Client: My target is a polymerase beta nucleotidyltransferase domain-containing protein from the Patescibacteria group, possibly just one domain. The site is mainly a helical surface of mixed charged and greasy side chains.

The target sequence: MDIRLSEKSKQELTALGVGVLYLYGSRAQGTAYENSDYDVGVVFTDPKKAHLDIHSYNELYNVLSAIFPDMLHGPKLDIAILQRANAKLQMDAVQYGAVLFESDPRVRADYEESIIKRYDDYRFLEREYEDATFTAFSAPPEYV

My starting minibinder: SIDGLSPGEQLDLMFNLIIDLVDAYRRGDEEEYNAILSFLEANFGEEMTATYAQKWLAHVRRRAQ

The two are predicted to dock like this:
């Protein structure tokens, strides 16, 4: 997908405090259909701004809807505030997403590093759980 | 209440809270530690919470060299 942001859109995103803008999901991975949604992930430079009131959210939507299609009977715009999302969604954006905008390369680098570390931590616990569950399932002698 | 979450979402929540719990423990943030611990024990049980908190703390200590 070749989405190019105007200088006006970049200025508006910066004014809203957006540090990184990702396109993720099927459109970023090349598996999208014509009517697939646009999955757009937003990272704020200041994480405290991730808790938007309704007015701030509408302002963000208005800026993003000038960039991405949002159609009643076609592709829809699906906005995720990544700092409020679970680790798996954030890692999907970081690992497989396309970066459409960044206010400062250091903001993006710091965000991605933190998400990779958090996901690795999560994966350790997930593996420990899976190993314990598999061992308990395969251990009972009554399975003859 | 976590009853509205799928089993996978419940596990994801538990693992993330375990990470946060151990972080609070290591920082000495007693108020945050107790709040997270109470939530974990109420929703996932004392034994499950203790098991994975101990596994995680041991793992973090090994990485610290």
């Amino acid at each position: 997908m070749d989405i190019r942001l105007s200088e006006k859109s970049k200025q508006e995103l910066t004014a809203l405090g957006v540090g990184v803008l990702y396109l993720y999901g099927s459109r970023a991975q090349g598996t999208a259909y014509e009517n697939s949604d646009y999955d757009v992930g937003v990272v704020f430079t200041d994480p405290k701004k991730a808790h938007l009131d309704i007015h701030s959210y509408n302002e963000l939507y208005n800026v993003l809807s000038a960039i991405f299609p949002d159609m009643l009977h076609g592709p829809k715009l699906d906005i995720a505030i990544l700092q409020r999302a679970n680790a798996k969604l954030q890692m999907d954006a970081v690992q497989y997403g396309a970066v459409l905008f960044e206010s400062d390369p250091r903001v993006r680098a710091d965000y991605e590093e933190s998400i990779i570390k958090r996901y690795d931590d999560y994966r350790f616990l997930e593996r420990e759980y899976e190993d314990a569950t598999f061992t308990a399932f395969s251990a009972p002698p009554e399975y003859v | 209440s976590i009853d509205g979450l799928s089993p996978g979402e419940q596990l994801d929540l538990m693992f993330n809270l375990i990470i946060d719990l151990v972080d609070a423990y290591r920082r000495g943030d007693e108020e945050e530690y107790n709040a997270i611990l109470s939530f974990l024990e109420a929703n996932f049980g004392e034994e499950m919470t203790a098991t994975y908190a101990q596994k995680w703390l041991a793992h973090v200590r090994r990485r610290a060299q």

Consultant: The binder meets it with helices 1 and 3. Residues numbered up to 65 here are the binder's, and higher ones the target's. Every structure and outcome here is computed, not measured.

Client: Binder F15 packs against target Y122, L125, E126 and Y129. Evaluate the effect of F15->M on affinity.

Consultant: Predicted affinity decreases, and no reliable complex emerges. Flexible methionine probably cannot replace the ring's broad face.

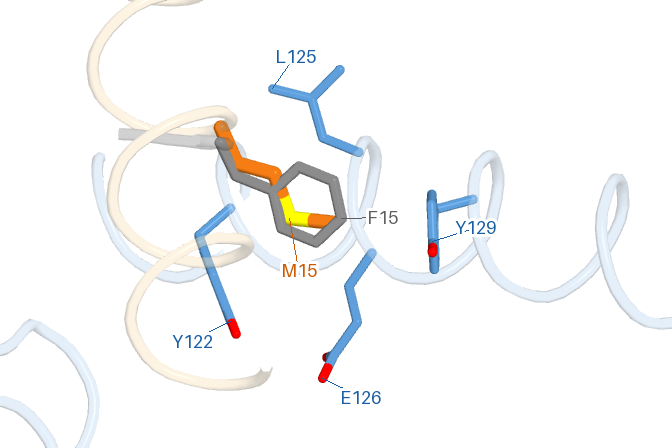
F15->M beside target Y122, L125, E126 and Y129, with the old side chain gray, the new orange and the target blue. In every panel, a dashed line is a polar contact in that particular model; a bond that most other predictions lack is treated as absent in the text.

Client: Y52 rests on target E128 and Y129. Does Y52->N leave the target bound more firmly?

Consultant: No, less firmly by prediction, with no convincing placement. Small, polar asparagine likely leaves Y129 poorly covered.

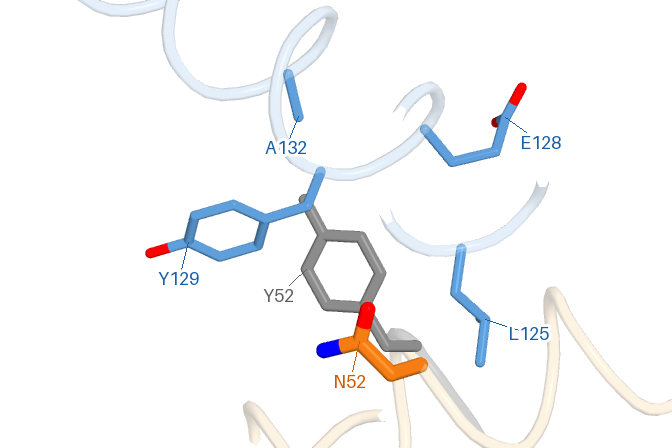
Y52->N near target L125, E128, Y129 and A132.

Client: I19 touches target R118, D121 and L125. Is the interaction likely to be reinforced by I19->T?

Consultant: No, likely undermined, and the docking becomes uncertain. Threonine presumably offers L125 too little nonpolar surface.

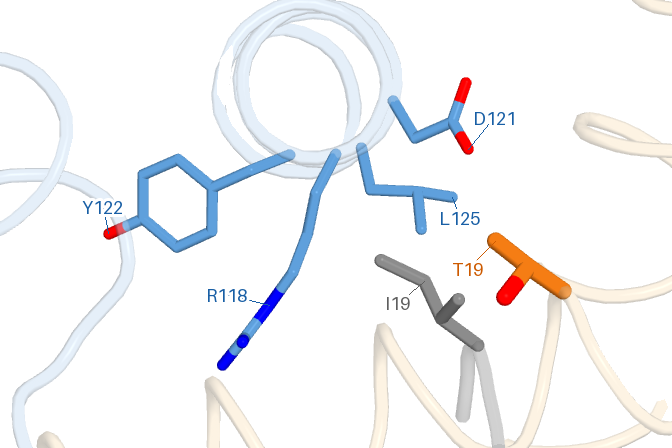
I19->T near target R118, D121, Y122 and L125.

Client: D20 forms a salt bridge with target R118. Evaluate D20->G.

Consultant: Expected affinity falls, without a dependable pose. Glycine removes the charge and may also loosen helix 1.

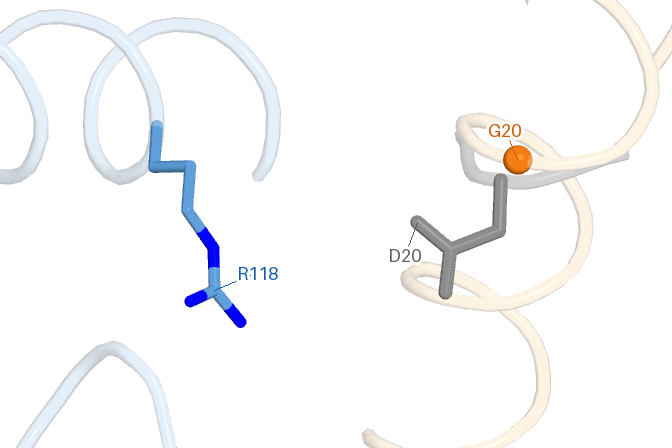
D20->G beside target R118.

Client: Back at I19, against target R118, D121 and L125, would I19->V hold more firmly?

Consultant: No, less firmly in the prediction, again without a settled complex. Valine is nonpolar but one carbon shorter, so reach seems to matter too.

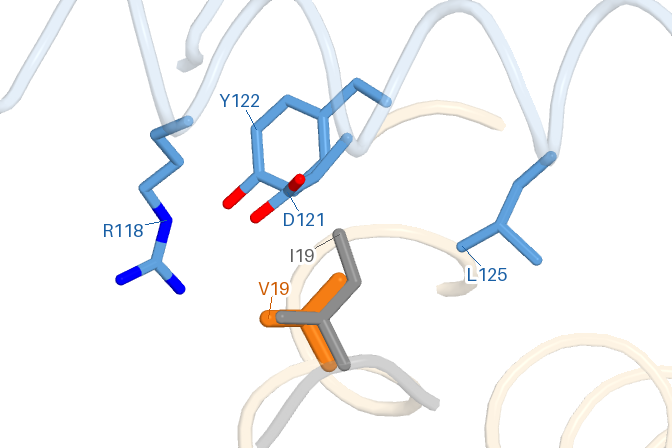
I19->V among target R118, D121, Y122 and L125.

Client: Would F15->Y, on the ring touching target Y122, L125, E126 and Y129, reinforce the interaction?

Consultant: No, it is likely undermined, with no trustworthy placement. The hydroxyl may be hard to accommodate. The starting design remains the running best.

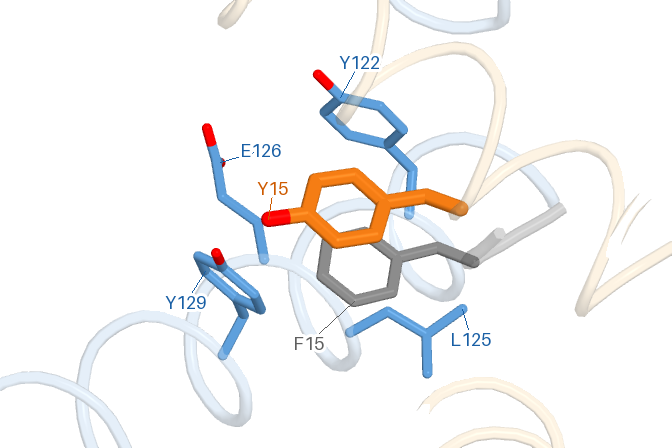
F15->Y among target Y122, L125, E126 and Y129.

Client: K55 packs against target E128 and forms a salt bridge with it. What does K55->I do to affinity?

Consultant: Predicted affinity increases, making this candidate the running best. Isoleucine loses the bridge but keeps the packing, which suggests the charge pair is dispensable here.

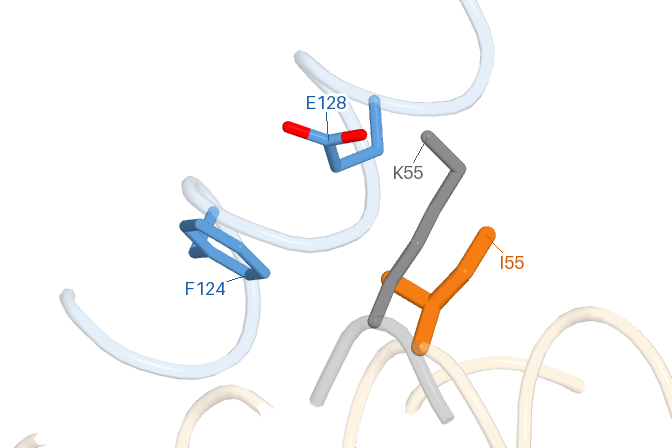
K55->I beside target F124 and E128.

Client: L11 leans on target Y129. Does L11->F grip more firmly than the running best?

Consultant: No, far less firmly as modelled, and no credible complex forms. A rigid ring may crowd a space that suits leucine.

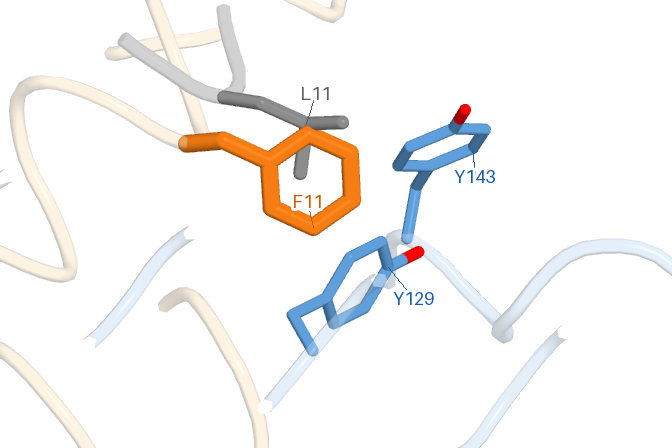
L11->F near target Y129 and Y143.

Client: Y52 now touches only target Y129. Is Y52->M likely to reinforce the interaction?

Consultant: No, likely left as is, so Y52 stays. Methionine reaches L125, E128 and Y129, and binder M14 and M48 also meet Y129, but D12, I18 and I19 each lose a contact. Given the asparagine result, nonpolar bulk seems more important here than a ring.

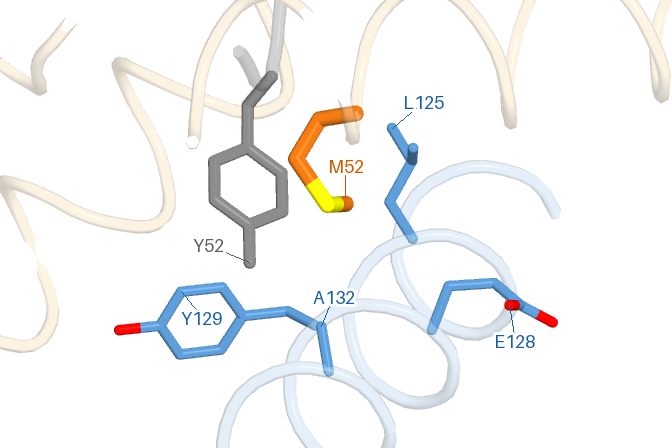
Y52->M near target L125, E128, Y129 and A132.

Client: D20 pairs with target R118, while W56 covers target D121, F124 and L125. Evaluate D20->Q/W56->E.

Consultant: Computed affinity drops sharply, with no reliable pose. Losing the salt bridge could hurt, as could placing an acid near D121, but neither swap is tested alone.

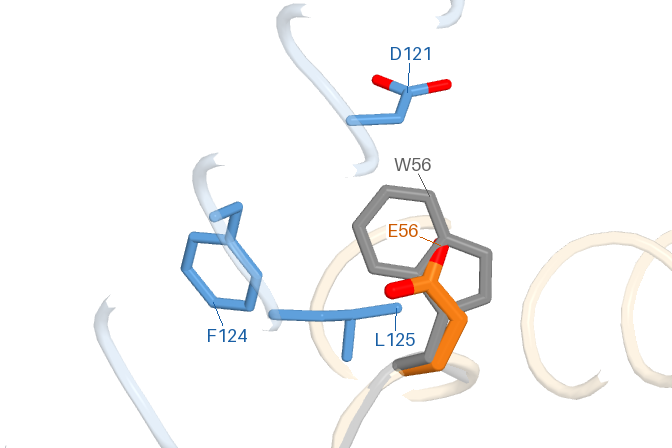
W56->E laid onto the earlier pose, near target D121, F124 and L125.

Client: Does W56->N, at that tryptophan over target D121, F124 and L125, give a firmer hold?

Consultant: Yes, firmer by prediction, and it becomes the running best. Asparagine keeps just the L125 contact. However, binder H59 gains a hydrogen bond to D120, N16 meets Y122 and Y52 meets L125. The smaller side chain may let its neighbours settle closer.

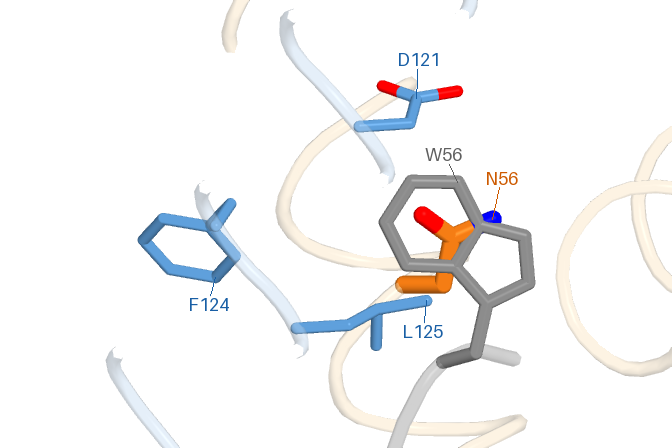
W56->N near target D121, F124 and L125.

Client: N16 touches target Y122 and hydrogen-bonds to R118, including through backbone. Would N16->Q reinforce the interaction?

Consultant: No, likely left as is, so N16 stays. Glutamine gives up those contacts and touches loop residue N86, apparently an even trade.

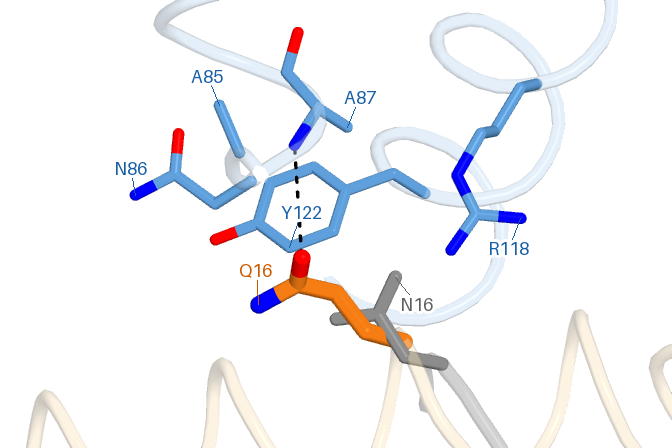
N16->Q near target A85, N86, A87, R118 and Y122.

Client: N16 still engages target R118 and Y122, and I55 rests on target F124 and E128. Evaluate N16->E/I55->K.

Consultant: Predicted affinity increases, and both swaps enter the running best. E16 packs against N86 and A87, hydrogen-bonds to the A87 backbone, and holds R118 by a salt bridge and a backbone hydrogen bond. K55 keeps the packing and restores the E128 bridge. Charge pairing may explain the gain, but the credit cannot be divided.

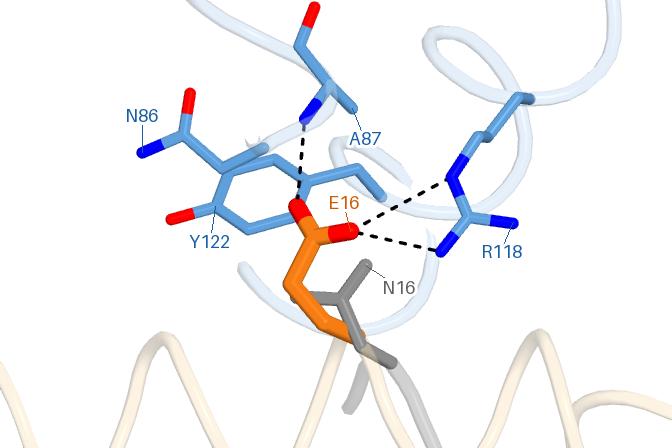
N16->E near target N86, A87, R118 and Y122.

Client: E16 engages target N86, A87 and R118. R63 bridges to target D120 and D121, packs on K117 and hydrogen-bonds to its backbone. Is E16->D/R63->F bound more firmly?

Consultant: No, less firmly as modelled. D16 retains the polar contacts and shifts its packing from A87 to Y122, which binder D12 also meets. F63 makes no lasting contact. The lost arginine network is the likelier cause, though the swaps come together.

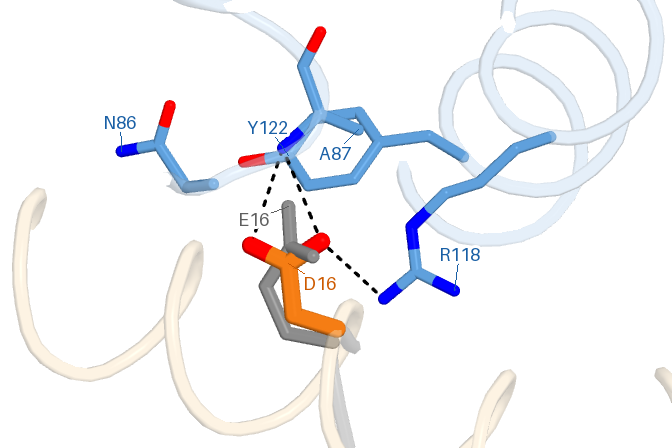
E16->D near target N86, A87, R118 and Y122.

Client: I19 sits against target R118, D121, Y122 and L125, and D20 pairs with R118. Would I19->V/D20->P reinforce the interaction?

Consultant: No, it is likely undermined severely, with no believable placement. Valine already fares worse alone, and proline removes the charge and probably distorts helix 1.

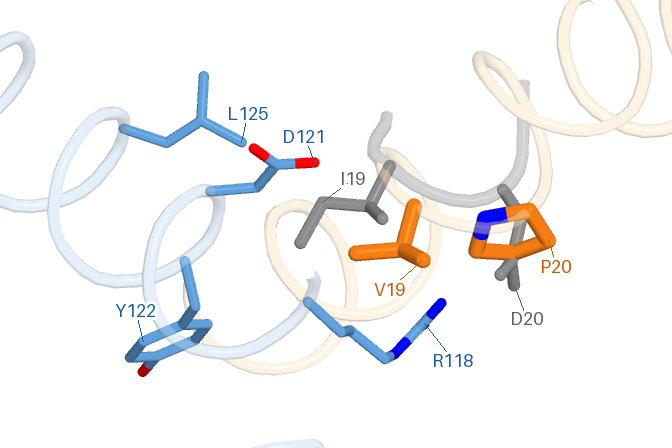
I19->V/D20->P laid onto the earlier pose, near target R118, D121, Y122 and L125.

Client: R26, in helix 1, makes no persistent contact with the target. Evaluate R26->E.

Consultant: Expected affinity plunges, and the pose becomes unreliable. Contacts do not explain this. The charge reversal might disturb the binder's own fold or its attraction to an acidic site.

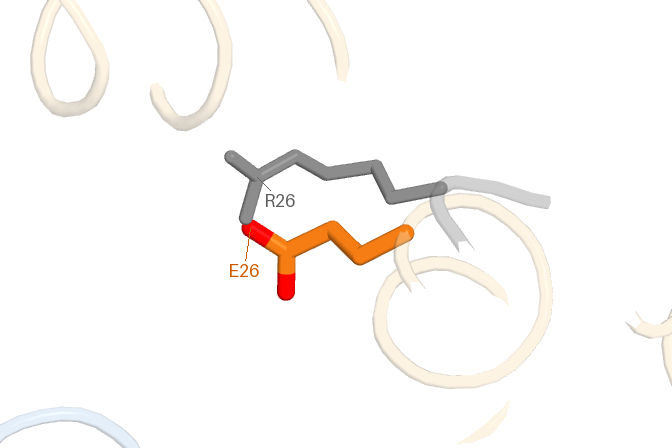
R26->E laid onto the earlier pose, with no target residue close enough to draw.

Client: I18 touches target L125, and D20 pairs with target R118. Does I18->T/D20->L hold more firmly?

Consultant: No, less firmly by prediction. T18 still touches L125, but L20 has no stable partner, and binder E16 loses its backbone hydrogen bond to R118. A looser hold on that arginine is plausible, though threonine may contribute.

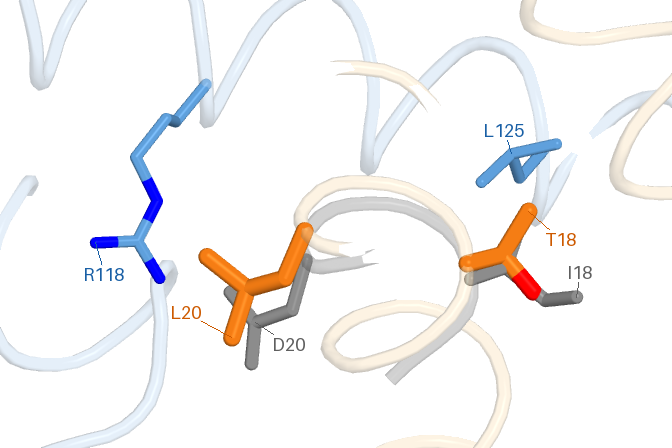
I18->T/D20->L beside target R118 and L125.

Client: R63 engages target K117, D120 and D121. Is R63->Y likely to reinforce the interaction?

Consultant: No, likely undermined. Tyrosine finds no steady contact, presumably because a neutral ring cannot replace a positive charge between two aspartates.

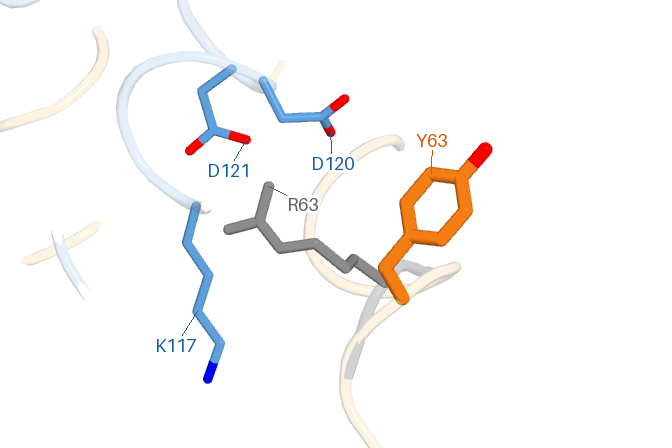
R63->Y near target K117, D120 and D121.

Client: Which design is best overall?

Consultant: The one carrying N16->E/W56->N, with position 55 back to lysine. Its modelled interface is confident, and it is predicted to bind far better than the start.

Its sequence: SIDGLSPGEQLDLMFELIIDLVDAYRRGDEEEYNAILSFLEANFGEEMTATYAQKNLAHVRRRAQ

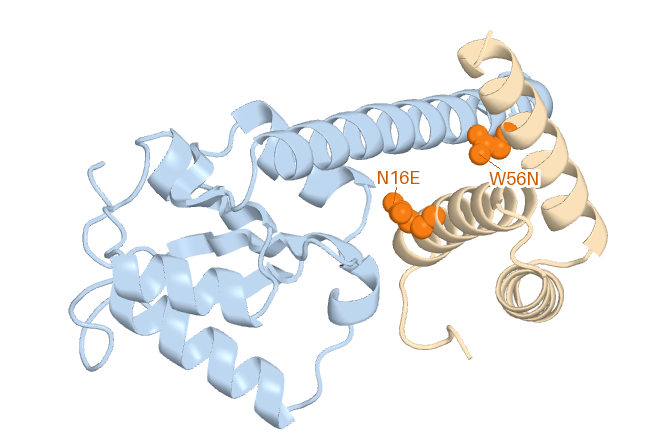
The final complex, with the target pale blue, the binder pale orange and side chains differing from the start as orange spheres.

Client: What does this target want from a binder?

Consultant: The predictions favor close nonpolar packing around target Y122, L125 and Y129. On the binder, that means leucine at 11, phenylalanine at 15, isoleucine at 19, and tyrosine or methionine at 52, with I18 also touching L125.

Around that patch they favor matched charges: E16 and D20 for target R118, and R63 for target D120 and D121. Asparagine is preferred to tryptophan at 56, perhaps helping H59 reach D120. Position 55 accepts lysine or isoleucine against E128.

They disfavor a ring at 11 or 63, methionine or tyrosine at 15, shortening 19, asparagine at 52 and glutamate at 26. Every candidate that gives up D20 is also predicted to bind more weakly.